The target was a VRR-NUC domain containing protein from an uncultured Caudovirales phage.

Target sequence: MTPEGLVKKTIKAMLSHHKVYYTMPLGAGFGVAGVPDFLCCVDGVFLAVEAKAGKGKTTALQDRQLAAIQAAGGHALVIREKNINELEEKLIWIKQNSTALRR

Starting minibinder sequence: MSEEDKEEEKAFAKLVARVSKKSKAGLKKEIKALEESLRQAREIFKKGNFHPKSAKAFKMMYKIIYRYLIEVKKLLR

Predicted starting complex, target first:
Amino acid sequence: MTPEGLVKKTIKAMLSHHKVYYTMPLGAGFGVAGVPDFLCCVDGVFLAVEAKAGKGKTTALQDRQLAAIQAAGGHALVIREKNINELEEKLIWIKQNSTALRR
Amino acid sequence: MSEEDKEEEKAFAKLVARVSKKSKAGLKKEIKALEESLRQAREIFKKGNFHPKSAKAFKMMYKIIYRYLIEVKKLLR
């Protein structure tokens, strides 16, 4: 399993633990299209998650899509080995604040 | 067309050009994967009951996947 594959596996486990509806757009070429790896619904709130391993960088197209998601009112994270906790913190925060985010 | 839109179009065209080097069998496999991705996205949208702004943001991603599928299908003729 690649290092990025391990990060994705960890993200899947966390999303499942929190009972989050998500899909992963399937692989052949999609990472190249800039669409984030995980498209999640958290209590009606859209959260996009991009997985990276080590010193891997988001592409310009990935960055553009993450920014567009945030500008439209969704949420976006880039998750690596070192910041897995940020995903859990975000999920908890969304669930605690979902009524205020319902606009 | 804005400068941002031109850069996005250029990046998208580069992506399509890269995938165009696949065999016809490879393109058909790509199309099948994209169609399944769109099906799964529709399922999440139906189940998720997204708030309006979240629905808008989710649909933006759906449209990118759909557009890519259309361009890949053009490569098969």
């Amino acid at each position: 399993m690649t290092p990025e594959g391990l990060v994705k596996k960890t993200i899947k486990a966390m999303l499942s633990h929190h009972k989050v509806y998500y899909t992963m757009p399937l692989g052949a070429g999609f990472g190249v299209a800039g669409v984030p790896d995980f498209l999640c619904c958290v209590d009606g709130v859209f959260l996009a998650v991009e997985a990276k391993a080590g010193k891997g960088k988001t592409t310009a197209l990935q960055d553009r899509q993450l920014a567009a998601i945030q500008a439209a009112g969704g949420h976006a994270l880039v998750i690596r080995e070192k910041n897995i906790n940020e995903l859990e913190e975000k999920l908890i925060w969304i669930k605690q604040n979902s009524t205020a985010l319902r606009r | 067309m804005s400068e941002e839109d031109k850069e996005e179009e250029k990046a998208f065209a580069k992506l399509v050009a890269r995938v165009s080097k696949k065999s016809k069998a490879g393109l058909k496999k790509e199309i099948k994967a994209l169609e399944e991705s769109l099906r799964q996205a529709r399922e999440i949208f139906k189940k998720g009951n997204f708030h309006p702004k979240s629905a808008k943001a989710f649909k933006m991603m759906y449209k990118i996947i759909y557009r890519y599928l259309i361009e890949v299908k053009k490569l098969l003729r």

Every structure and binding effect described here was predicted by computation, not measured.

The first trial changed the binder's E to L at position 8 and I to F at position 44. The variant was predicted to bind worse than the starting design, which remained the reference. L8, in helix 1, lay against target L61 as the glutamate had. F44, in helix 2, reached beyond target Y21, Y22 and T23 to L39, C40 and C41, but hydrogen bonds to target T23 and R103 disappeared. The larger ring may have crowded the interface.

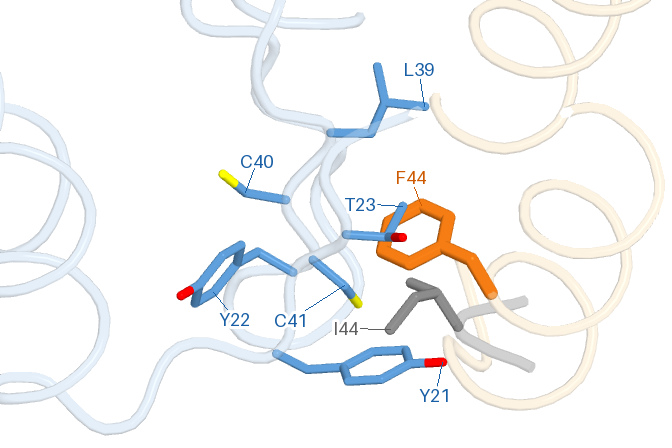
I to F at position 44 beside target Y21, T23, L39 and C41, with the old side chain gray, the new one orange and target residues blue. The close-ups each come from a single predicted structure, whose polar contacts are dashed; some don't hold up in repeat predictions, and the text doesn't count them.

The second trial changed L to F at position 15 and F to N at position 58. The predicted interaction lost much of its strength, and no reliable pose emerged. In the reference, L15 had touched target V32 and A33, while F58, in helix 3, had rested on target F46. A small polar amide was probably a poor substitute for that ring.

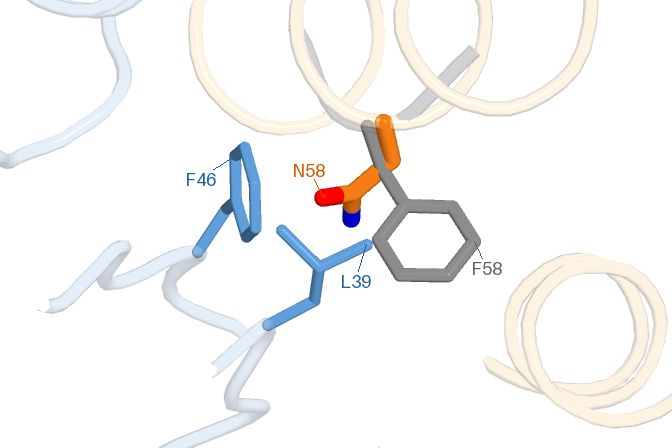
F to N at position 58 near target L39 and F46, with the variant overlaid on the reference pose.

The third trial changed E to R at position 8, R to S at position 18 and E to M at position 30. Computationally, this binder bound comparably to the reference and did not replace it. Residue 8 moved from target L61 to R64, and residue 30 from target A28 to F30. Neither residue at position 18 held a steady contact. The exchanged contacts seemed of similar value.

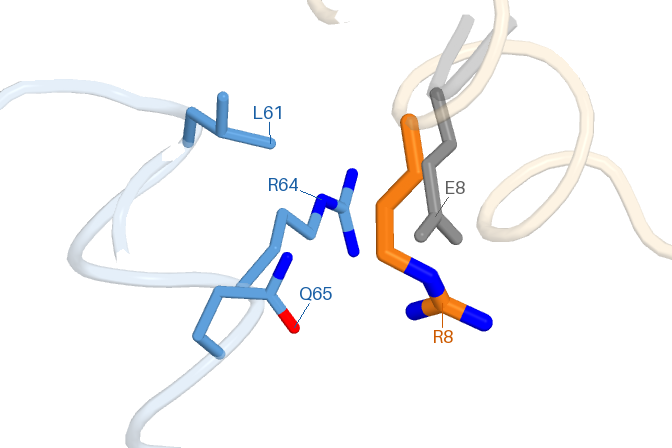
E to R at position 8 near target L61, R64 and Q65.

The fourth trial changed R to Y at position 18 and F to L at position 58, making predicted binding far weaker. Y18 picked up target A28, while binder H51 lost its hydrogen bond to target D43. L58 still touched target F46, suggesting that a smaller, nonaromatic side chain could keep the contact yet fill the site less well.

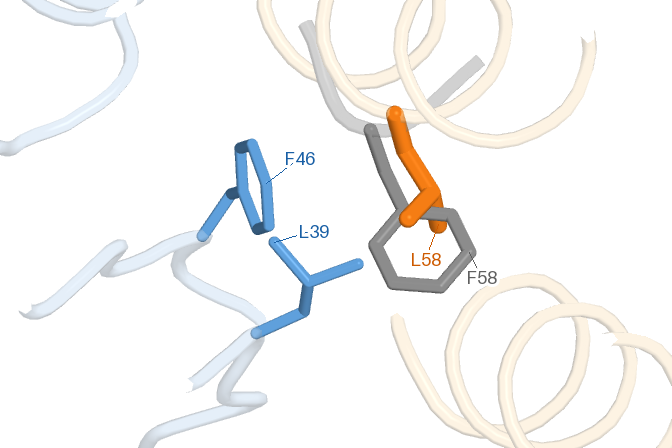
F to L at position 58 beside target L39 and F46.

The fifth trial changed E to D at position 30 and again F to L at position 58. The modelled complex was strongly destabilized. The shorter D30 met target F30 instead of A28, and L58 again touched target F46. Two large losses sharing the leucine cast suspicion on it, although it was never tested alone.

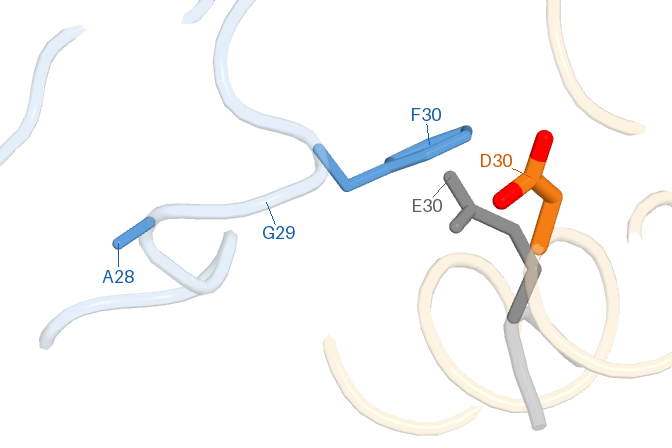
E to D at position 30 near target A28, G29 and F30.

The sixth trial changed E to K at position 4, A to L at position 33 and G to S at position 48. The predicted interaction was essentially unaffected, and the reference stood. K4 stayed against target R64 but lost the backbone hydrogen bond. L33 added target G27 to its contact with L26, and S48 settled against target C41, which glycine had only grazed. Small gains and losses may have cancelled.

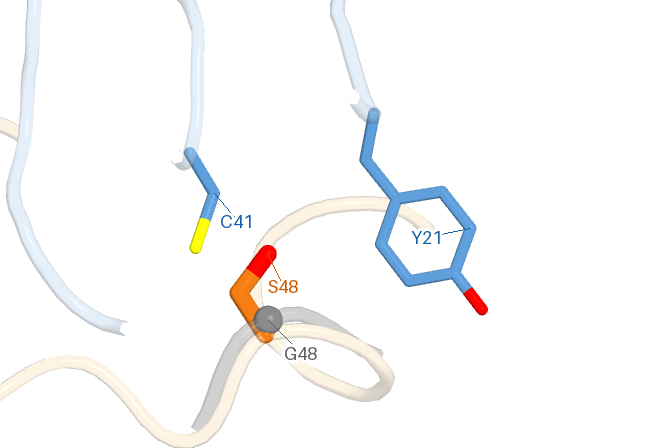
G to S at position 48 beside target Y21 and C41.

The seventh trial changed E to L at position 30, Q to K at position 40 and K to Y at position 47. The variant was predicted to bind about as well as the reference and was set aside. K40 traded a hydrogen bond with target T23 for one to the Y22 backbone, while resting against T23. L30 left target A28, and Y47 only brushed target Y21, so the original contacts at these two positions appeared dispensable.

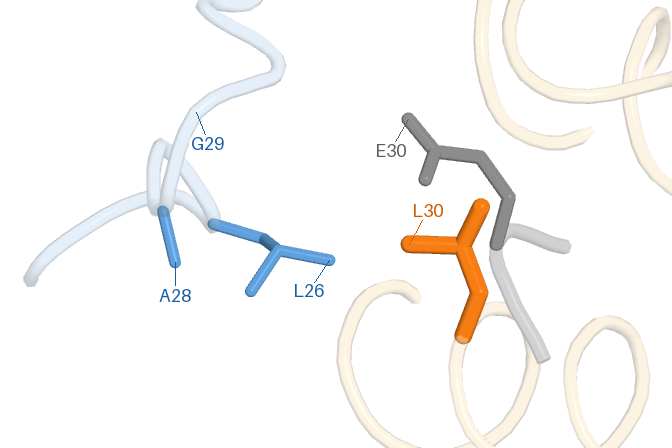
E to L at position 30 near target L26, A28 and G29.

The eighth trial changed L to F at position 34, F to S at position 58 and M to W at position 60. The computed interaction fell far below the reference in strength. F34 gained target F30 and W60 kept the contact with target A68, but S58 scarcely reached target F46. Bulk added elsewhere apparently could not replace the ring at position 58.

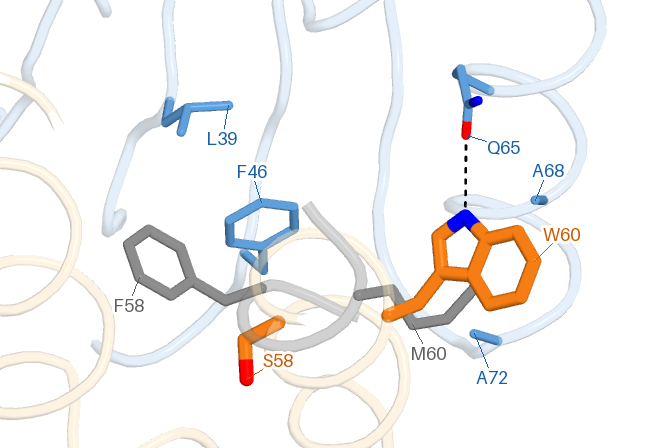
M to W at position 60 and F to S at position 58 near target L39, F46 and A68.

The ninth trial changed E to D at position 36, S to T at position 54 and A to F at position 57. Computationally, the binder bound far less favorably, and its pose shifted. Position 36 had no steady contact either way. S54 had hydrogen bonded to the backbone of target F46, whereas T54 bonded to that of A72. Residue 57 left target F46 for Q65, A68 and I69. This face of helix 3 probably needed small side chains to sit close.

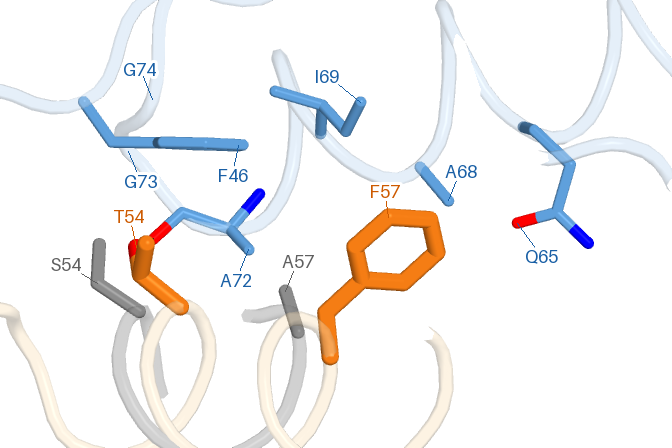
S to T at position 54 and A to F at position 57 near target F46, I69 and A72, with the old binder overlaid on the new pose.

The tenth trial changed Q to M at position 40, F to H at position 58 and M to K at position 60, making predicted binding much weaker. M40 gave up the hydrogen bond to target T23. H58 and K60 still touched target F46 and A68 respectively, but placed more polar groups against nonpolar surface, a plausible cost.

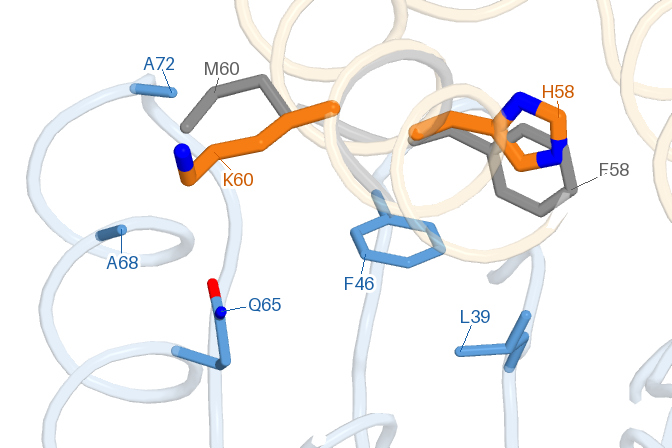
F to H at position 58 and M to K at position 60 near target L39, F46 and A68.

The eleventh trial changed Q to K at position 40 and H to G at position 51. The modelled complex was stabilized, and this variant became the reference. K40 again bonded to the target's Y22 backbone. G51, in the loop before helix 3, lost histidine's contacts with target D43 and R102 but kept the backbone hydrogen bond to G44. Binder N49 gained a hydrogen bond to target R102, and binder R18 reached target F30. Glycine may have let the loop settle more comfortably, although neither change was isolated.

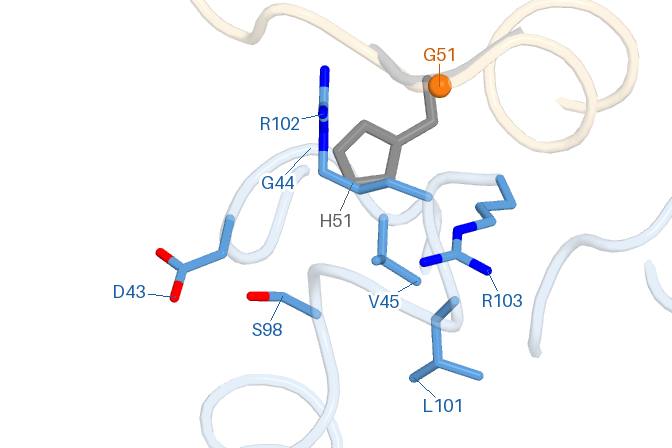
H to G at position 51 near target D43, G44 and R102.

The twelfth trial changed A to H at position 41, K to E at position 53 and S to F at position 54. The predicted interaction suffered severely, leaving no dependable pose. In the reference, A41 had skimmed target T23, K53 had touched target G73, and S54 had nestled against target V45 and F46. Phenylalanine could not form serine's side-chain hydrogen bond and was probably too large for the space.

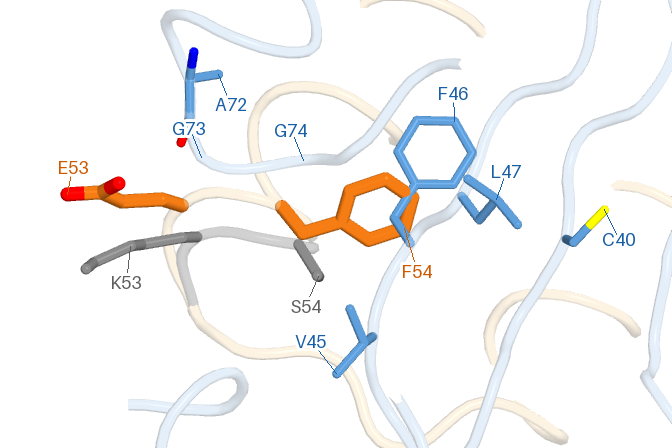
S to F at position 54 and K to E at position 53 near target V45, F46 and G73, with the variant overlaid on the reference pose.

The thirteenth trial changed D to Y at position 5, A to M at position 11 and A to G at position 57. The variant was predicted to bind worse than the reference. M11 made firmer contact with target L61, but Y5 lost aspartate's salt bridge to target R64. G57 lacked the methyl group that had met target F46 and I69, and may also have loosened the helix.

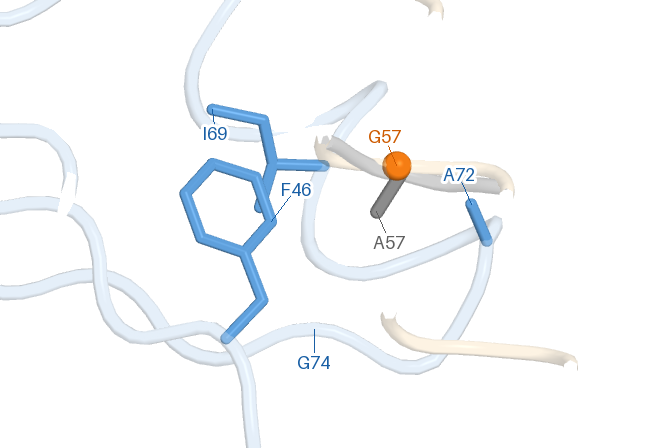
A to G at position 57 near target F46, I69 and A72.

The fourteenth trial changed A to S at position 33, I to A at position 44 and Y to M at position 68. The predicted interaction gained strength, and all three changes entered the reference. S33 only grazed target G27, where alanine had rested, and M68 kept tyrosine's contact with target V32. A44 retained target Y21 but released Y22 and T23, while binder F58 now reached target L39. Less bulk at position 44 may have allowed closer seating, consistent with the first trial.

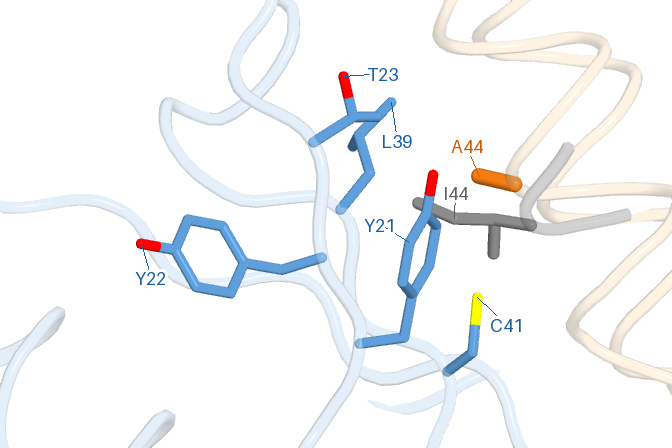
I to A at position 44 near target Y21, T23 and L39.

The fifteenth trial changed K to R at position 53 and F to Y at position 58. Computationally, this binder bound less favorably than the reference. R53 added target R103 to its contact with G73, bringing like charges together. Y58 kept target F46 but lost L39, perhaps because its hydroxyl suited the nonpolar site poorly.

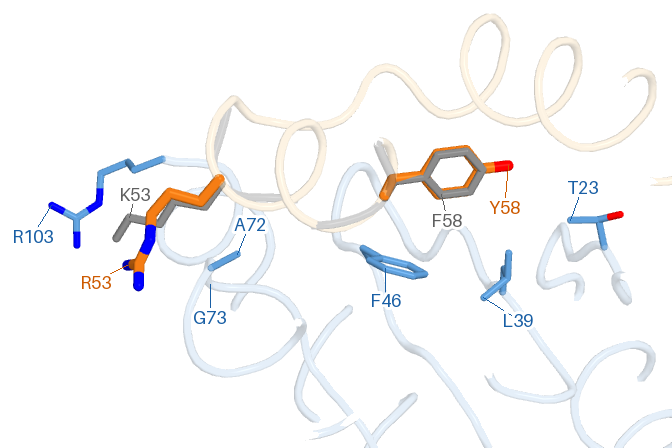
K to R at position 53 and F to Y at position 58 near target L39, F46, G73 and R103.

The sixteenth trial changed E to L at position 8, S to K at position 37 and M to L at position 61, making predicted binding far weaker. L8 left target L61 and R64 for A33, and K37 lost serine's hydrogen bond to the target's L26 backbone. Binder M61 had spanned target V35, L39, F46, Q65 and I69, whereas leucine reached only P36, F46 and I69. A branched side chain probably followed this surface less well than flexible methionine.

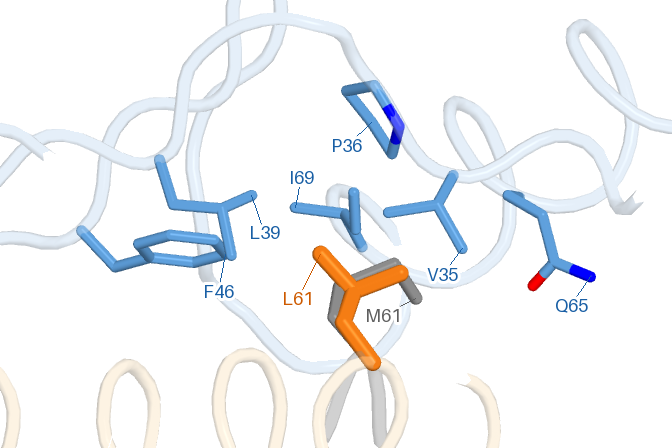
M to L at position 61 among target V35, P36, L39, F46, Q65 and I69.

The best design came from the fourteenth trial and was predicted to bind far better than the start. It carried A to S at position 33, Q to K at position 40, I to A at position 44, H to G at position 51 and Y to M at position 68.

Final sequence: MSEEDKEEEKAFAKLVARVSKKSKAGLKKEIKSLEESLRKAREAFKKGNFGPKSAKAFKMMYKIIYRMLIEVKKLLR

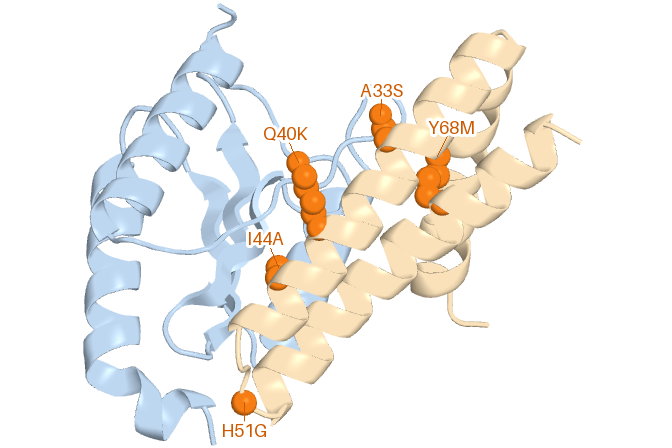
The final complex, with the target pale blue, the binder pale orange and the side chains differing from the start as orange spheres.

Because changes always came in groups, preferences at single positions remained inferences. The predictions favored a nonpolar face on helix 3, centred on target F46 and its neighbors L39, V35 and I69. Phenylalanine at binder position 58 had the strongest support, since every variant replacing it did worse, whether with an aliphatic, polar or other aromatic residue. Flexible methionine suited position 61, and binder F50, I64 and I65 extended the nonpolar surface, though these three were never varied.

Around this core, the predictions favored small residues: serine at positions 37 and 54 to hydrogen bond with the target backbone, alanine at 44 and 57, and glycine at loop position 51. Lysine at 40 accompanied an improvement but held no steady contact in the final complex, and positions 30 and 33 tolerated varied side chains. The models argued against bulk at 44, 54 or 57, polar groups at 58, and giving up the acidic residue at 5 near target R64. Additional contacts alone were a poor guide, as both predicted improvements included a smaller side chain that touched less of the target.